Designing a minibinder for a PTS EIIA type-4 domain

The target is a PTS EIIA type-4 domain-containing protein from Bacilli.

Target sequence: MRSVILVGHGDGCLGMKQSAESILGEQSNLTAISLGMSEGMESYVSRLEKTISEQEQFGFNEWLILSDIKGGTPSNVATLVAKNSSIIHVVSGYHLAMILTACTNETILPDDLIQETTQMIQKII

Starting binder, 88 residues: SRALRRRVARLERRVRRTYREQLEAGGDGRFAVVLAFLFQRLVRQFRKLEAAGDSLSREELERAVRNIEVISRRFLEEVRRARRAAAQ

Structure prediction before any mutation:
């Protein structure tokens, strides 16, 4: 069972979780961990590691971490936690369609997730 | 591989019929959005598989079919949820 974790600056990822659940209903596999305005890297690492450990005890065995922007603290922390892991993957630059796709196809490969959901960014007019 | 393509064709007909029925039944809010989202993803996958023709290896075809089946299962589950909500 794969867990989807949103990581990002401030309340942005919390709002994205709320938006996704307003469409999908409650998703027990979707968690948002926001970086506090004055929160340091060490504290954020600890929160992410604790969440993964608790989810592992609940029966999750794979993690897909979606970060808001590459190079930010949330993305860098996710990369550090995922380093040398075959069961933790990180994708940066989330948008609502990416989150919805990850939640509704629990086995989609990270590369396929990127390919499919980038195509959903379109000029409409 | 003809068997896999026939299975996808049957699934496509079921998905399209089911979605049409849901549109005619009238849905609101959450279900209208989620069903439209999943349906548009499925249509894209059906077209992608059709456009590939015979160019796919057996492994590529099996993966494409499995992906379609996963999305279709979720779509049909959301339809069941929408129908249960409407009945209450």
């Amino acid at each position: 069972m794969r867990s989807v974790i949103l990581v990002g600056h401030g309340d942005g990822c919390l709002g994205m979780k709320q938006s996704a659940e307003s469409i999908l209903g409650e998703q027990s596999n979707l968690t948002a961990i926001s970086l506090g305005m004055s929160e340091g890297m060490e504290s954020y690492v600890s929160r992410l590691e604790k969440t993964i450990s608790e989810q592992e005890q609940f029966g999750f065995n794979e993690w897909l971490i979606l970060s808001d922007i590459k190079g930010g603290t949330p993305s860098n922390v996710a990369t550090l936690v995922a380093k040398n892991s075959s069961i933790i993957h990180v994708v940066s630059g989330y948008h609502l369609a990416m989150i919805l796709t990850a939640c509704t196809n629990e086995t989609i490969l990270p590369d396929d997730l990127i390919q499919e959901t980038t195509q959903m960014i379109q000029k409409i007019i | 591989s003809r068997a896999l393509r026939r299975r996808v064709a049957r699934l496509e007909r079921r998905v399209r019929r089911t979605y049409r029925e849901q549109l005619e039944a009238g849905g609101d809010g959450r279900f209208a959005v989620v069903l439209a989202f999943l349906f548009q993803r499925l249509v894209r996958q059906f077209r992608k598989l059709e456009a590939a023709g015979d160019s796919l290896s057996r492994e590529e075809l099996e993966r494409a079919v499995r992906n379609i089946e996963v999305i279709s299962r979720r779509f049909l589950e959301e339809v069941r949820r929408a129908r249960r909500a409407a009945a209450q």

The target's site spans helical residues, including Ile23, Leu24, Leu100, Thr104, Glu116 and Met120, and a loop from Asn105 to Leu109. The binder meets it mainly with helices 2 and 3. Below, residues numbered 30 to 81 are the binder's, and all others are the target's.

Every structure and outcome here comes from computation, not measurement. Each design edits the best one so far, called the incumbent.

1. Where does R74M/E78D land relative to the starting binder? Result: Below it, in the prediction. On helix 3, Arg74 rests against the target's Thr104 and Glu78 grazes Leu24. The edited binder cannot be placed reliably, so neither edit can be singled out, and the starting binder remains the incumbent.

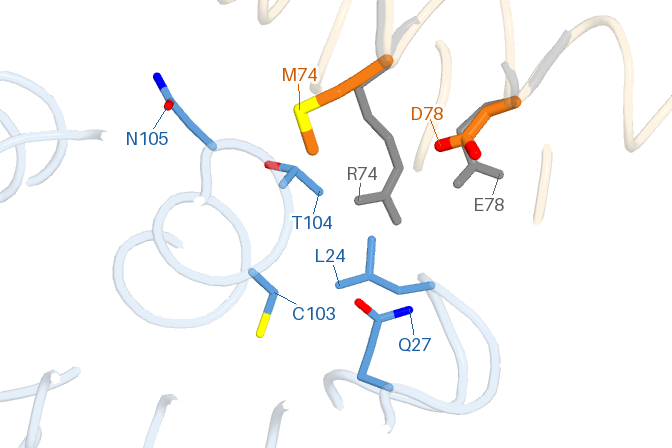
R74M/E78D laid onto the earlier pose, with old side chains gray, new ones orange, and target residues including Leu24 and Thr104 blue. Only one of the repeated predictions is pictured each time, with dashes for its possible hydrogen bonds; the discussion ignores those that don't recur across predictions.

2. Is R41H/Q45Y/E78I better, worse or tied? Result: Predicted better, making it the incumbent. On helix 2, His41 keeps arginine's contacts with the target's Thr101 and Met120, drops the Thr104 bond, and trades a Glu116 salt bridge for a hydrogen bond. Tyr45 lies against Glu116 and hydrogen-bonds to it, where glutamine only brushed it. Ile78 has no lasting contact. Tyrosine's longer reach may help, though its effect is not isolated.

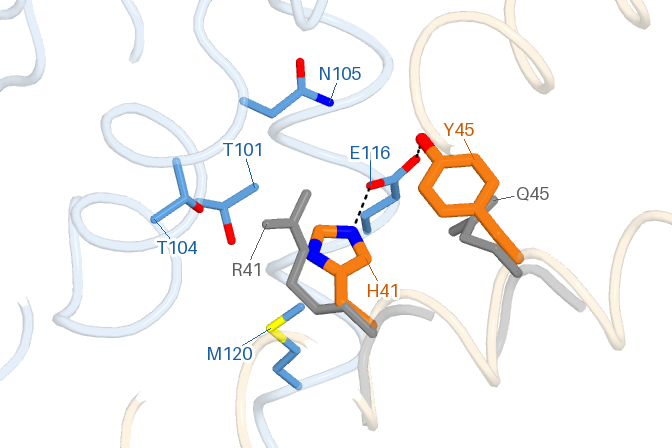
R41H/Q45Y beside the target's Thr101, Glu116 and Met120.

3. Is V33A/F37E/Y45H a weaker or stronger partner? Result: Much weaker, by prediction. The incumbent sets Val33 against the target's Ile23, Phe37 against Ala97, Leu100 and Met120, and Tyr45 against Glu116. No dependable arrangement emerges after the edits. Putting a charged glutamate into Phe37's hydrophobic patch is a plausible cause.

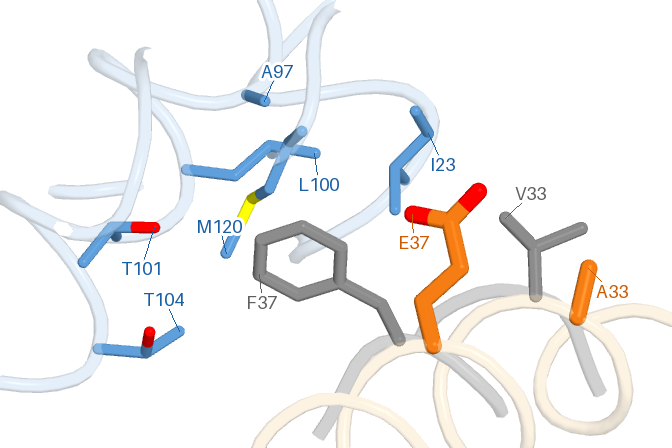
V33A/F37E laid onto the earlier pose, near the target's Ile23, Leu100 and Met120.

4. Does F37M/R74K damage the interface? Result: Yes, predicted binding suffers. Met37 still meets the target's Leu100 and Met120, exchanging Ala97 for Thr101. Lys74 hydrogen-bonds to Gln27 but gives up arginine's Thr104 contact and Glu106 salt bridge. A flexible methionine may fill the patch less well than a ring, though either edit could be responsible.

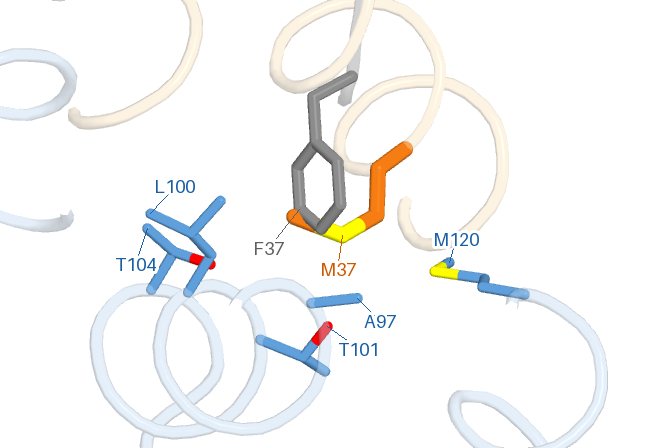
F37M among the target's Ala97, Leu100, Thr101 and Met120.

5. Where does R63Q/N67D/V70S land against the incumbent? Result: Above it, as computed, and all three helix 3 edits carry forward. Gln63 trades a salt bridge with the target's Asp112 for a hydrogen bond to the Thr107 backbone. Where Asn67 bonded to Asn105, Asp67 bonds to Thr107 and the Ile108 backbone, despite Asp112's like charge nearby. Ser70 replaces valine's Asn105 contact with a bond to the Glu106 backbone. Compact polar groups seem to suit this loop's exposed main chain.

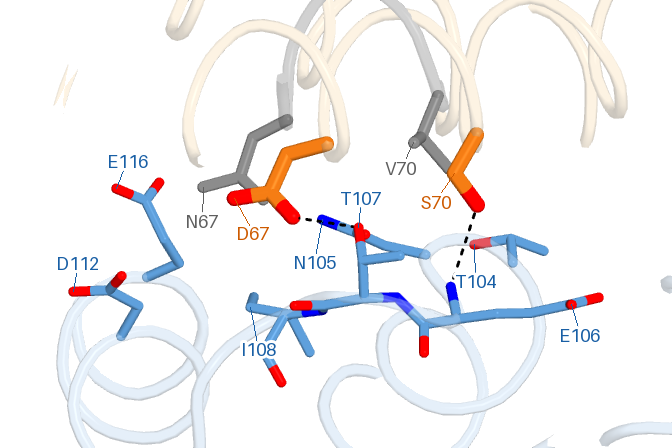
N67D/V70S along the target's Asn105, Glu106, Thr107 and Ile108.

6. Does R30K/R66Q count as better, worse or a tie? Result: Far worse, in the prediction. In the binder's loop, Arg30 skims the target's Ser22 and Ile23, while Lys30 skims only Ser22. Gln66 stays against Thr107, but the hydrogen bond from position 66's backbone disappears. These modest changes do not explain so large a drop.

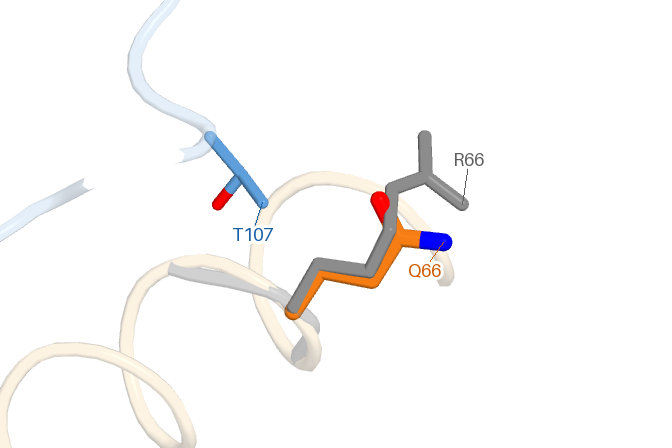
R66Q next to the target's Thr107.

7. Does H41R/R74N make a weaker or stronger partner? Result: Stronger, as modelled, and it becomes the incumbent. Arg41 regains its hydrogen bond to the target's Thr104 while staying against Thr101 and Met120. Asn74 gives up arginine's links to Gln27, Cys103 and the Glu106 charge, and bonds to the Thr104 backbone. A closer hold on Thr104 may outweigh those losses.

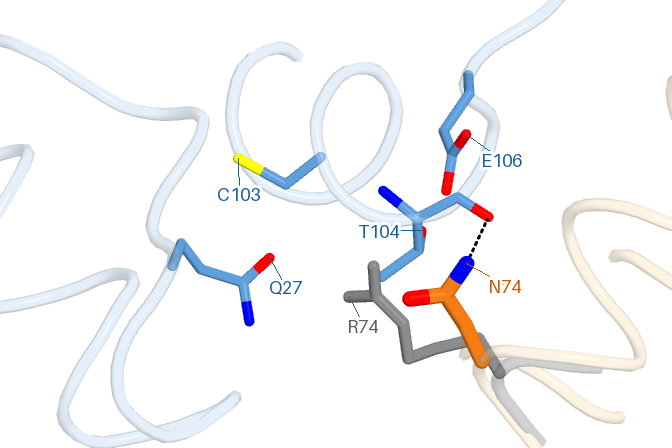
R74N with the target's Gln27, Cys103, Thr104 and Glu106.

8. Does K48R/A64T harm the interface? Result: No, binding is expected to benefit, and both edits stay. On helix 2, Lys48 has no stable partner, whereas Arg48 forms a salt bridge with the target's Glu116. Position 64 makes no lasting contact as alanine or threonine. Arginine's broad, charged tip is the likelier contributor, though the edits are not tested separately.

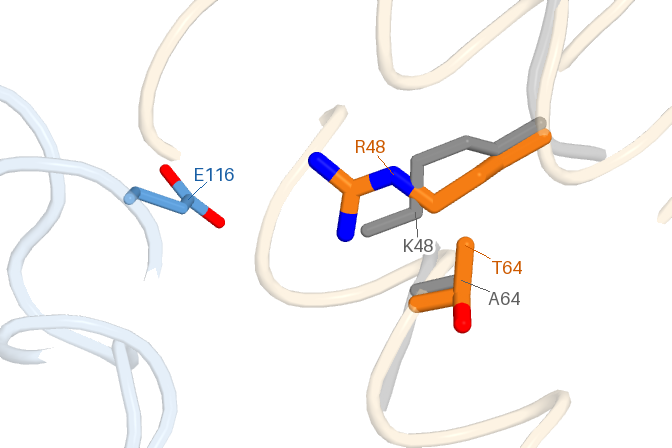
K48R/A64T with the target's Glu116.

9. Where does R30Y/I71F stand against the incumbent? Result: Far below it, by prediction. Arg30 lightly touches the target's Ser22 and Ile23, and Ile71 leans on Asn105. With both made aromatic, the binder's placement is uncertain. Phe71 might crowd the target's loop, but there are no reliable new contacts to confirm it.

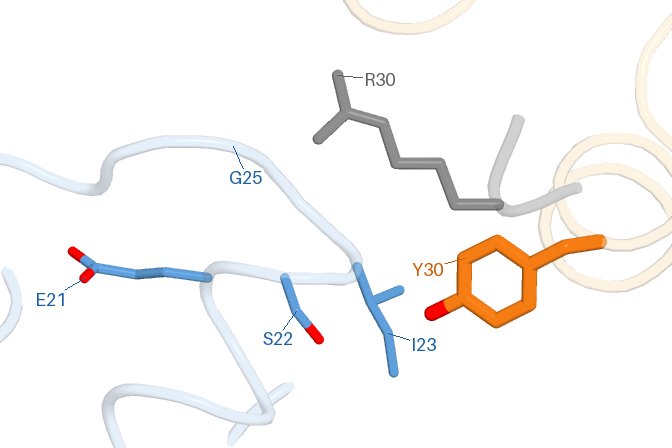
R30Y laid onto the earlier pose, near the target's Ser22 and Ile23.

10. Is L38Y/D67T/S70Y better, worse or level? Result: Computed to be far worse. Leu38 sits against the target's Thr104, while Asp67 and Ser70 hydrogen-bond along the adjoining loop. The design finds no convincing fit. Bulky tyrosines may not fit such close quarters, and threonine lacks aspartate's carboxylate.

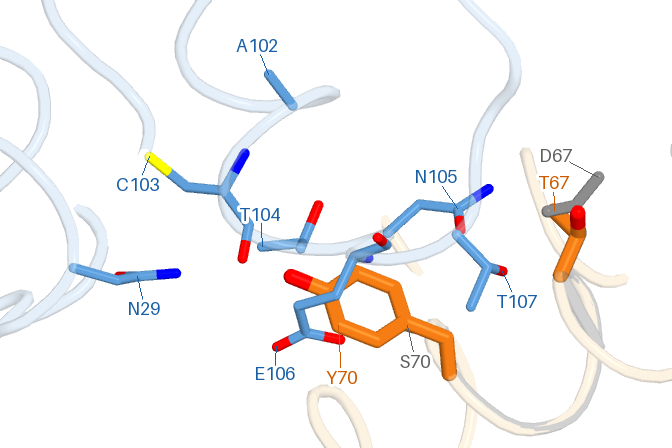
D67T/S70Y laid onto the earlier pose, by the target's Asn105, Glu106 and Thr107.

11. Is D67F/R81Q a weaker or stronger partner? Result: Much weaker, according to the prediction. Phenylalanine's side chain cannot reproduce Asp67's hydrogen bonds to the target's Thr107 and Ile108. Farther along helix 3, glutamine may fall short of the Leu24 backbone that Arg81 bonds to. Both explanations are inferences, since the new complex is unresolved.

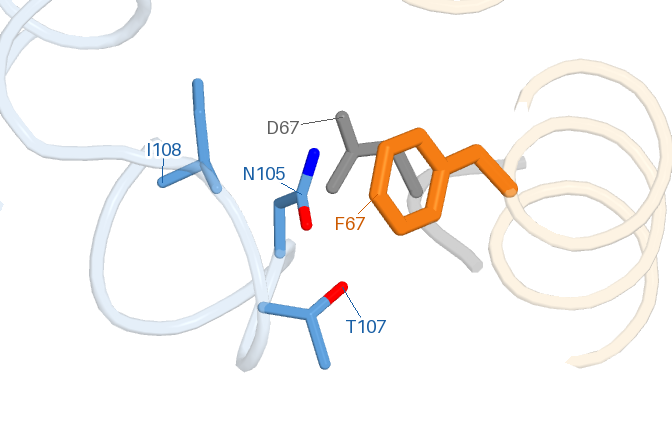
D67F beside the target's Asn105, Thr107 and Ile108.

12. Does R48M/R73F/N74S hurt the interface? Result: Yes, modelled binding declines. Uncharged Met48 loses the salt bridge to the target's Glu116, and Phe73 loses arginine's faint contact with Glu106. Ser74 preserves the Thr104 interactions but not asparagine's hydrogen bond to Glu106. Looser ties to these glutamates probably contribute.

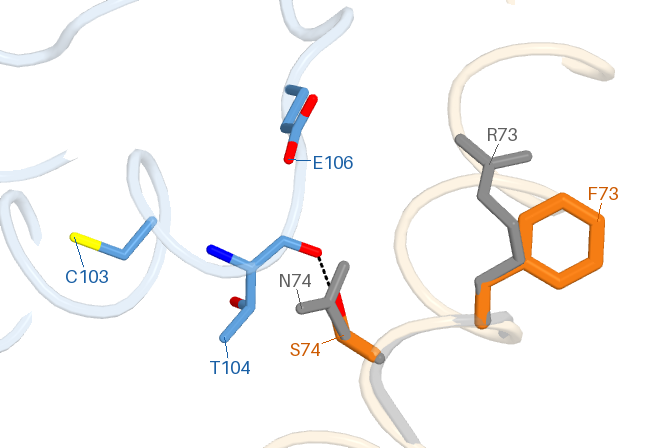
R73F/N74S near the target's Cys103, Thr104 and Glu106.

13. Where does R41T/D67S land relative to the incumbent? Result: Far below it, as computed. Thr41 loses arginine's hold on the target's Thr101, Thr104 and Met120. Ser67 bonds to Asn105 but lets go of Thr107 and Ile108. Both replacements look too short for the job, and removing the like charge near Asp112 does not rescue the design.

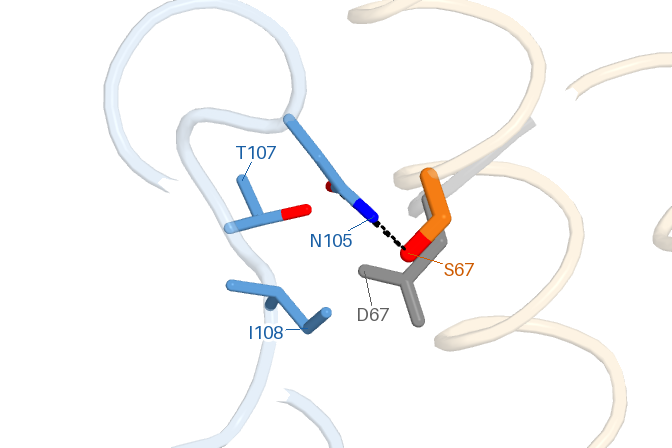
D67S facing the target's Asn105, Thr107 and Ile108.

14. Is R41K/Y45W/S70R better, worse or tied? Result: Predicted far worse, with no trustworthy placement. Lysine lacks the flat, branched tip of Arg41, which bonds to the target's Thr104. Tryptophan removes Tyr45's hydroxyl near Glu116, and arginine adds bulk where Ser70 meets the Glu106 backbone. Any of these could matter.

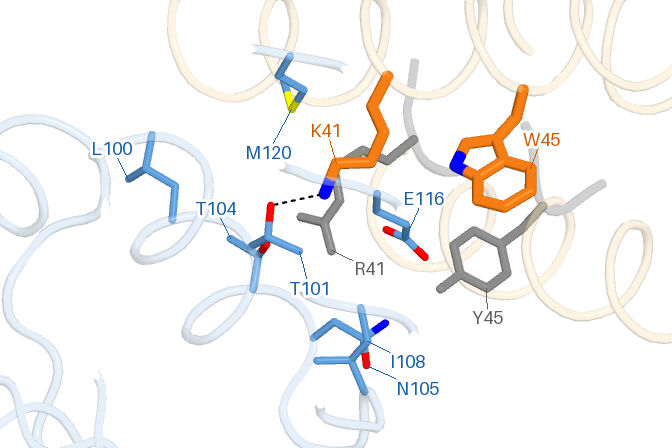
R41K/Y45W with the target's Thr101, Thr104, Glu116 and Met120.

15. Does Q63F/D67M/S70K give a weaker or stronger partner? Result: Much weaker, as modelled. Gln63, Asp67 and Ser70 bond to the target's backbone at Thr107, Ile108 and Glu106, respectively. The edited binder has no reliable position, plausibly because hydrophobic side chains and a long lysine cannot rebuild that close polar network.

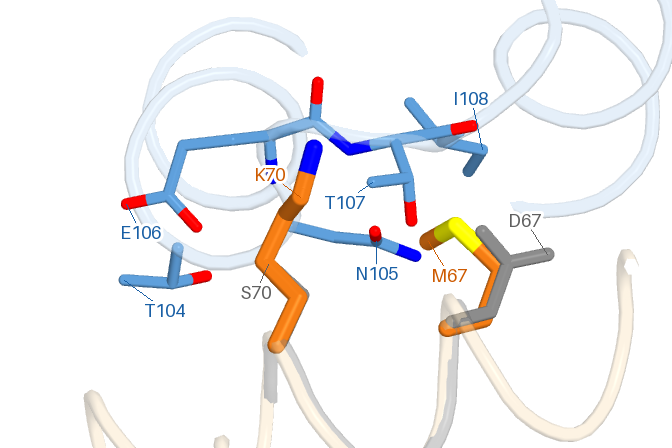
D67M/S70K laid onto the earlier pose, along the target's Thr104 to Ile108.

16. Does V34A/E77K damage the interface? Result: No, predicted binding improves, and this becomes the incumbent. On helix 2, Ala34 touches the target's Ile23 just as valine does. Position 77 has no persistent contact before or after. The contacts do not explain the gain, although added positive charge might suit the site's acidic residues.

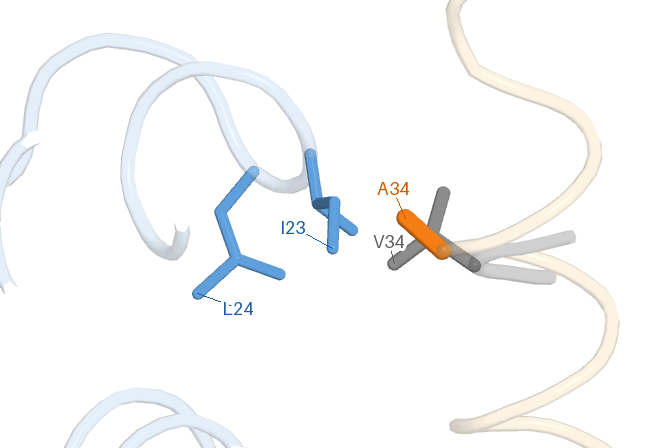
V34A beside the target's Ile23 and Leu24.

17. Where does R30F/Q63S sit relative to the incumbent? Result: Far below it, in the prediction. Phe30 settles against the target's Ser22, replacing arginine's glancing contact with Ile23. Ser63 loses glutamine's bond to the Thr107 backbone and scarcely reaches Leu109, while Asp67 loses part of its hold on the loop. Shortening position 63 may loosen the neighboring network.

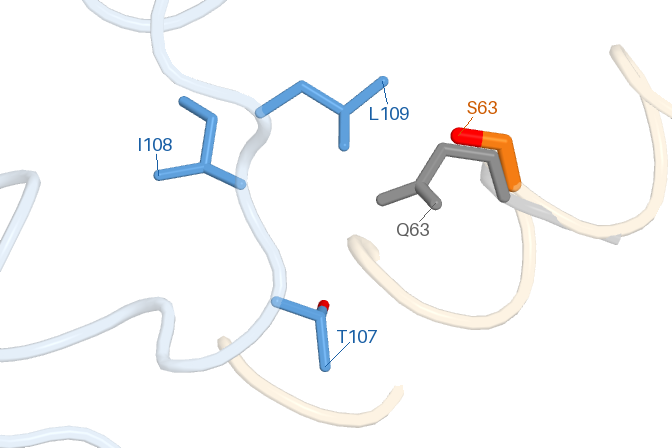
Q63S near the target's Thr107, Ile108 and Leu109.

18. Does L38A/I78A come out better, worse or even? Result: Far worse, by computation. Ala38 loses leucine's contact with the target's Thr104, and Ala78 loses isoleucine's slight touch on Leu24. A gap over Thr104 is the more obvious suspect, though trimming these hydrophobic side chains could also unsettle the binder's own fold.

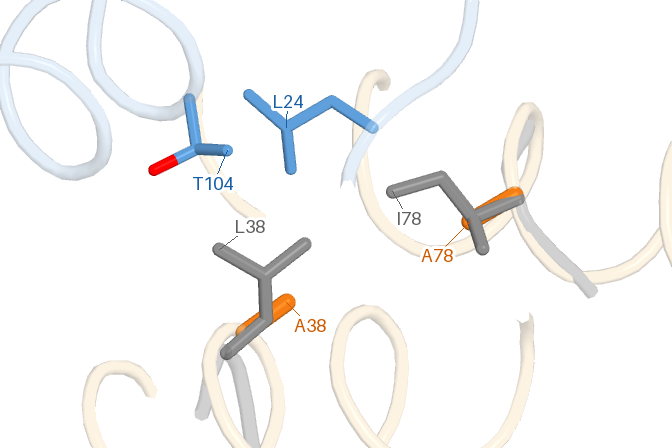
L38A/I78A with the target's Leu24 and Thr104.

19. Is R30F/Q63N/R81K a weaker or stronger partner? Result: Predicted much weaker, so the incumbent stands. Phe30 again meets the target's Ser22. Asn63, one carbon shorter than glutamine, misses the Thr107 backbone, and Lys81 loses arginine's bond to the Leu24 backbone. Reach may matter even in conservative edits, but R30F, shared with design 17, could also be responsible.

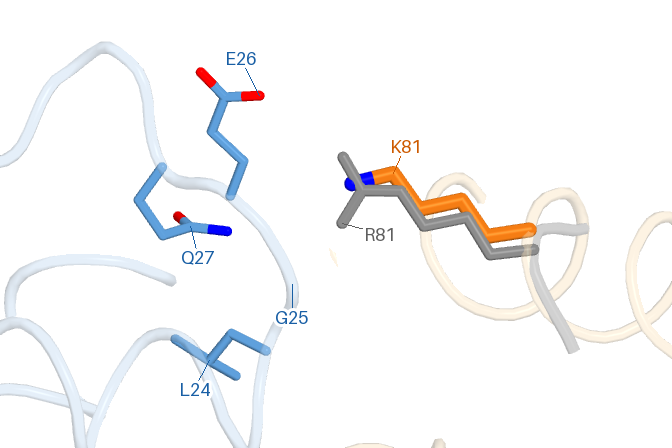
R81K beside the target's Leu24, Gly25, Glu26 and Gln27.

The best overall is design 16, predicted to be far better than the start. It carries V34A/Q45Y/K48R/R63Q/A64T/N67D/V70S/R74N/E77K/E78I, with position 41 back at its original arginine.

Final sequence: SRALRRRVARLERRVRRTYREQLEAGGDGRFAVALAFLFQRLVRYFRRLEAAGDSLSREELEQTVRDIESISRNFLKIVRRARRAAAQ

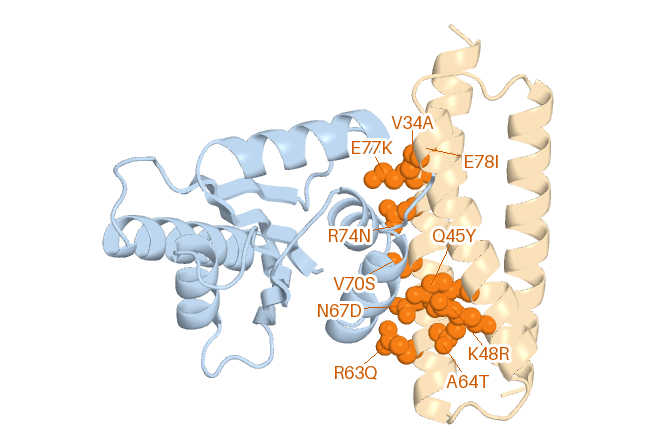
The final complex, with the target pale blue, the binder pale orange, and side chains that differ from the start as orange spheres.

On the binder's helix 2, the predictions favor hydrophobic contact bordered by polar partners. Ala34 meets the target's Ile23, aromatic Phe37 covers Leu100 and Met120, and Leu38 rests on Thr104. Long Arg41 spans Thr101, Thr104 and Met120, Arg44 bonds to Gln119, and Tyr45 and Arg48 offer Glu116 a hydrogen bond and a positive charge.

On helix 3, they favor polar side chains sized to reach the target's backbone: Gln63 for Thr107, Asp67 for Ile108, small Ser70 for Glu106, Asn74 for Thr104 and long Arg81 for Leu24. Arg66 and Ile71 add contact with the target's loop.

They disfavor designs with a negative charge at 37, alanine or tyrosine at 38, threonine or lysine at 41, a shortened 63, a hydrophobic 67 or a bulky 70. Every design replacing Arg30 also fares far worse, despite that residue's faint contacts. Because edits always come in groups, these preferences are best read as patterns across designs.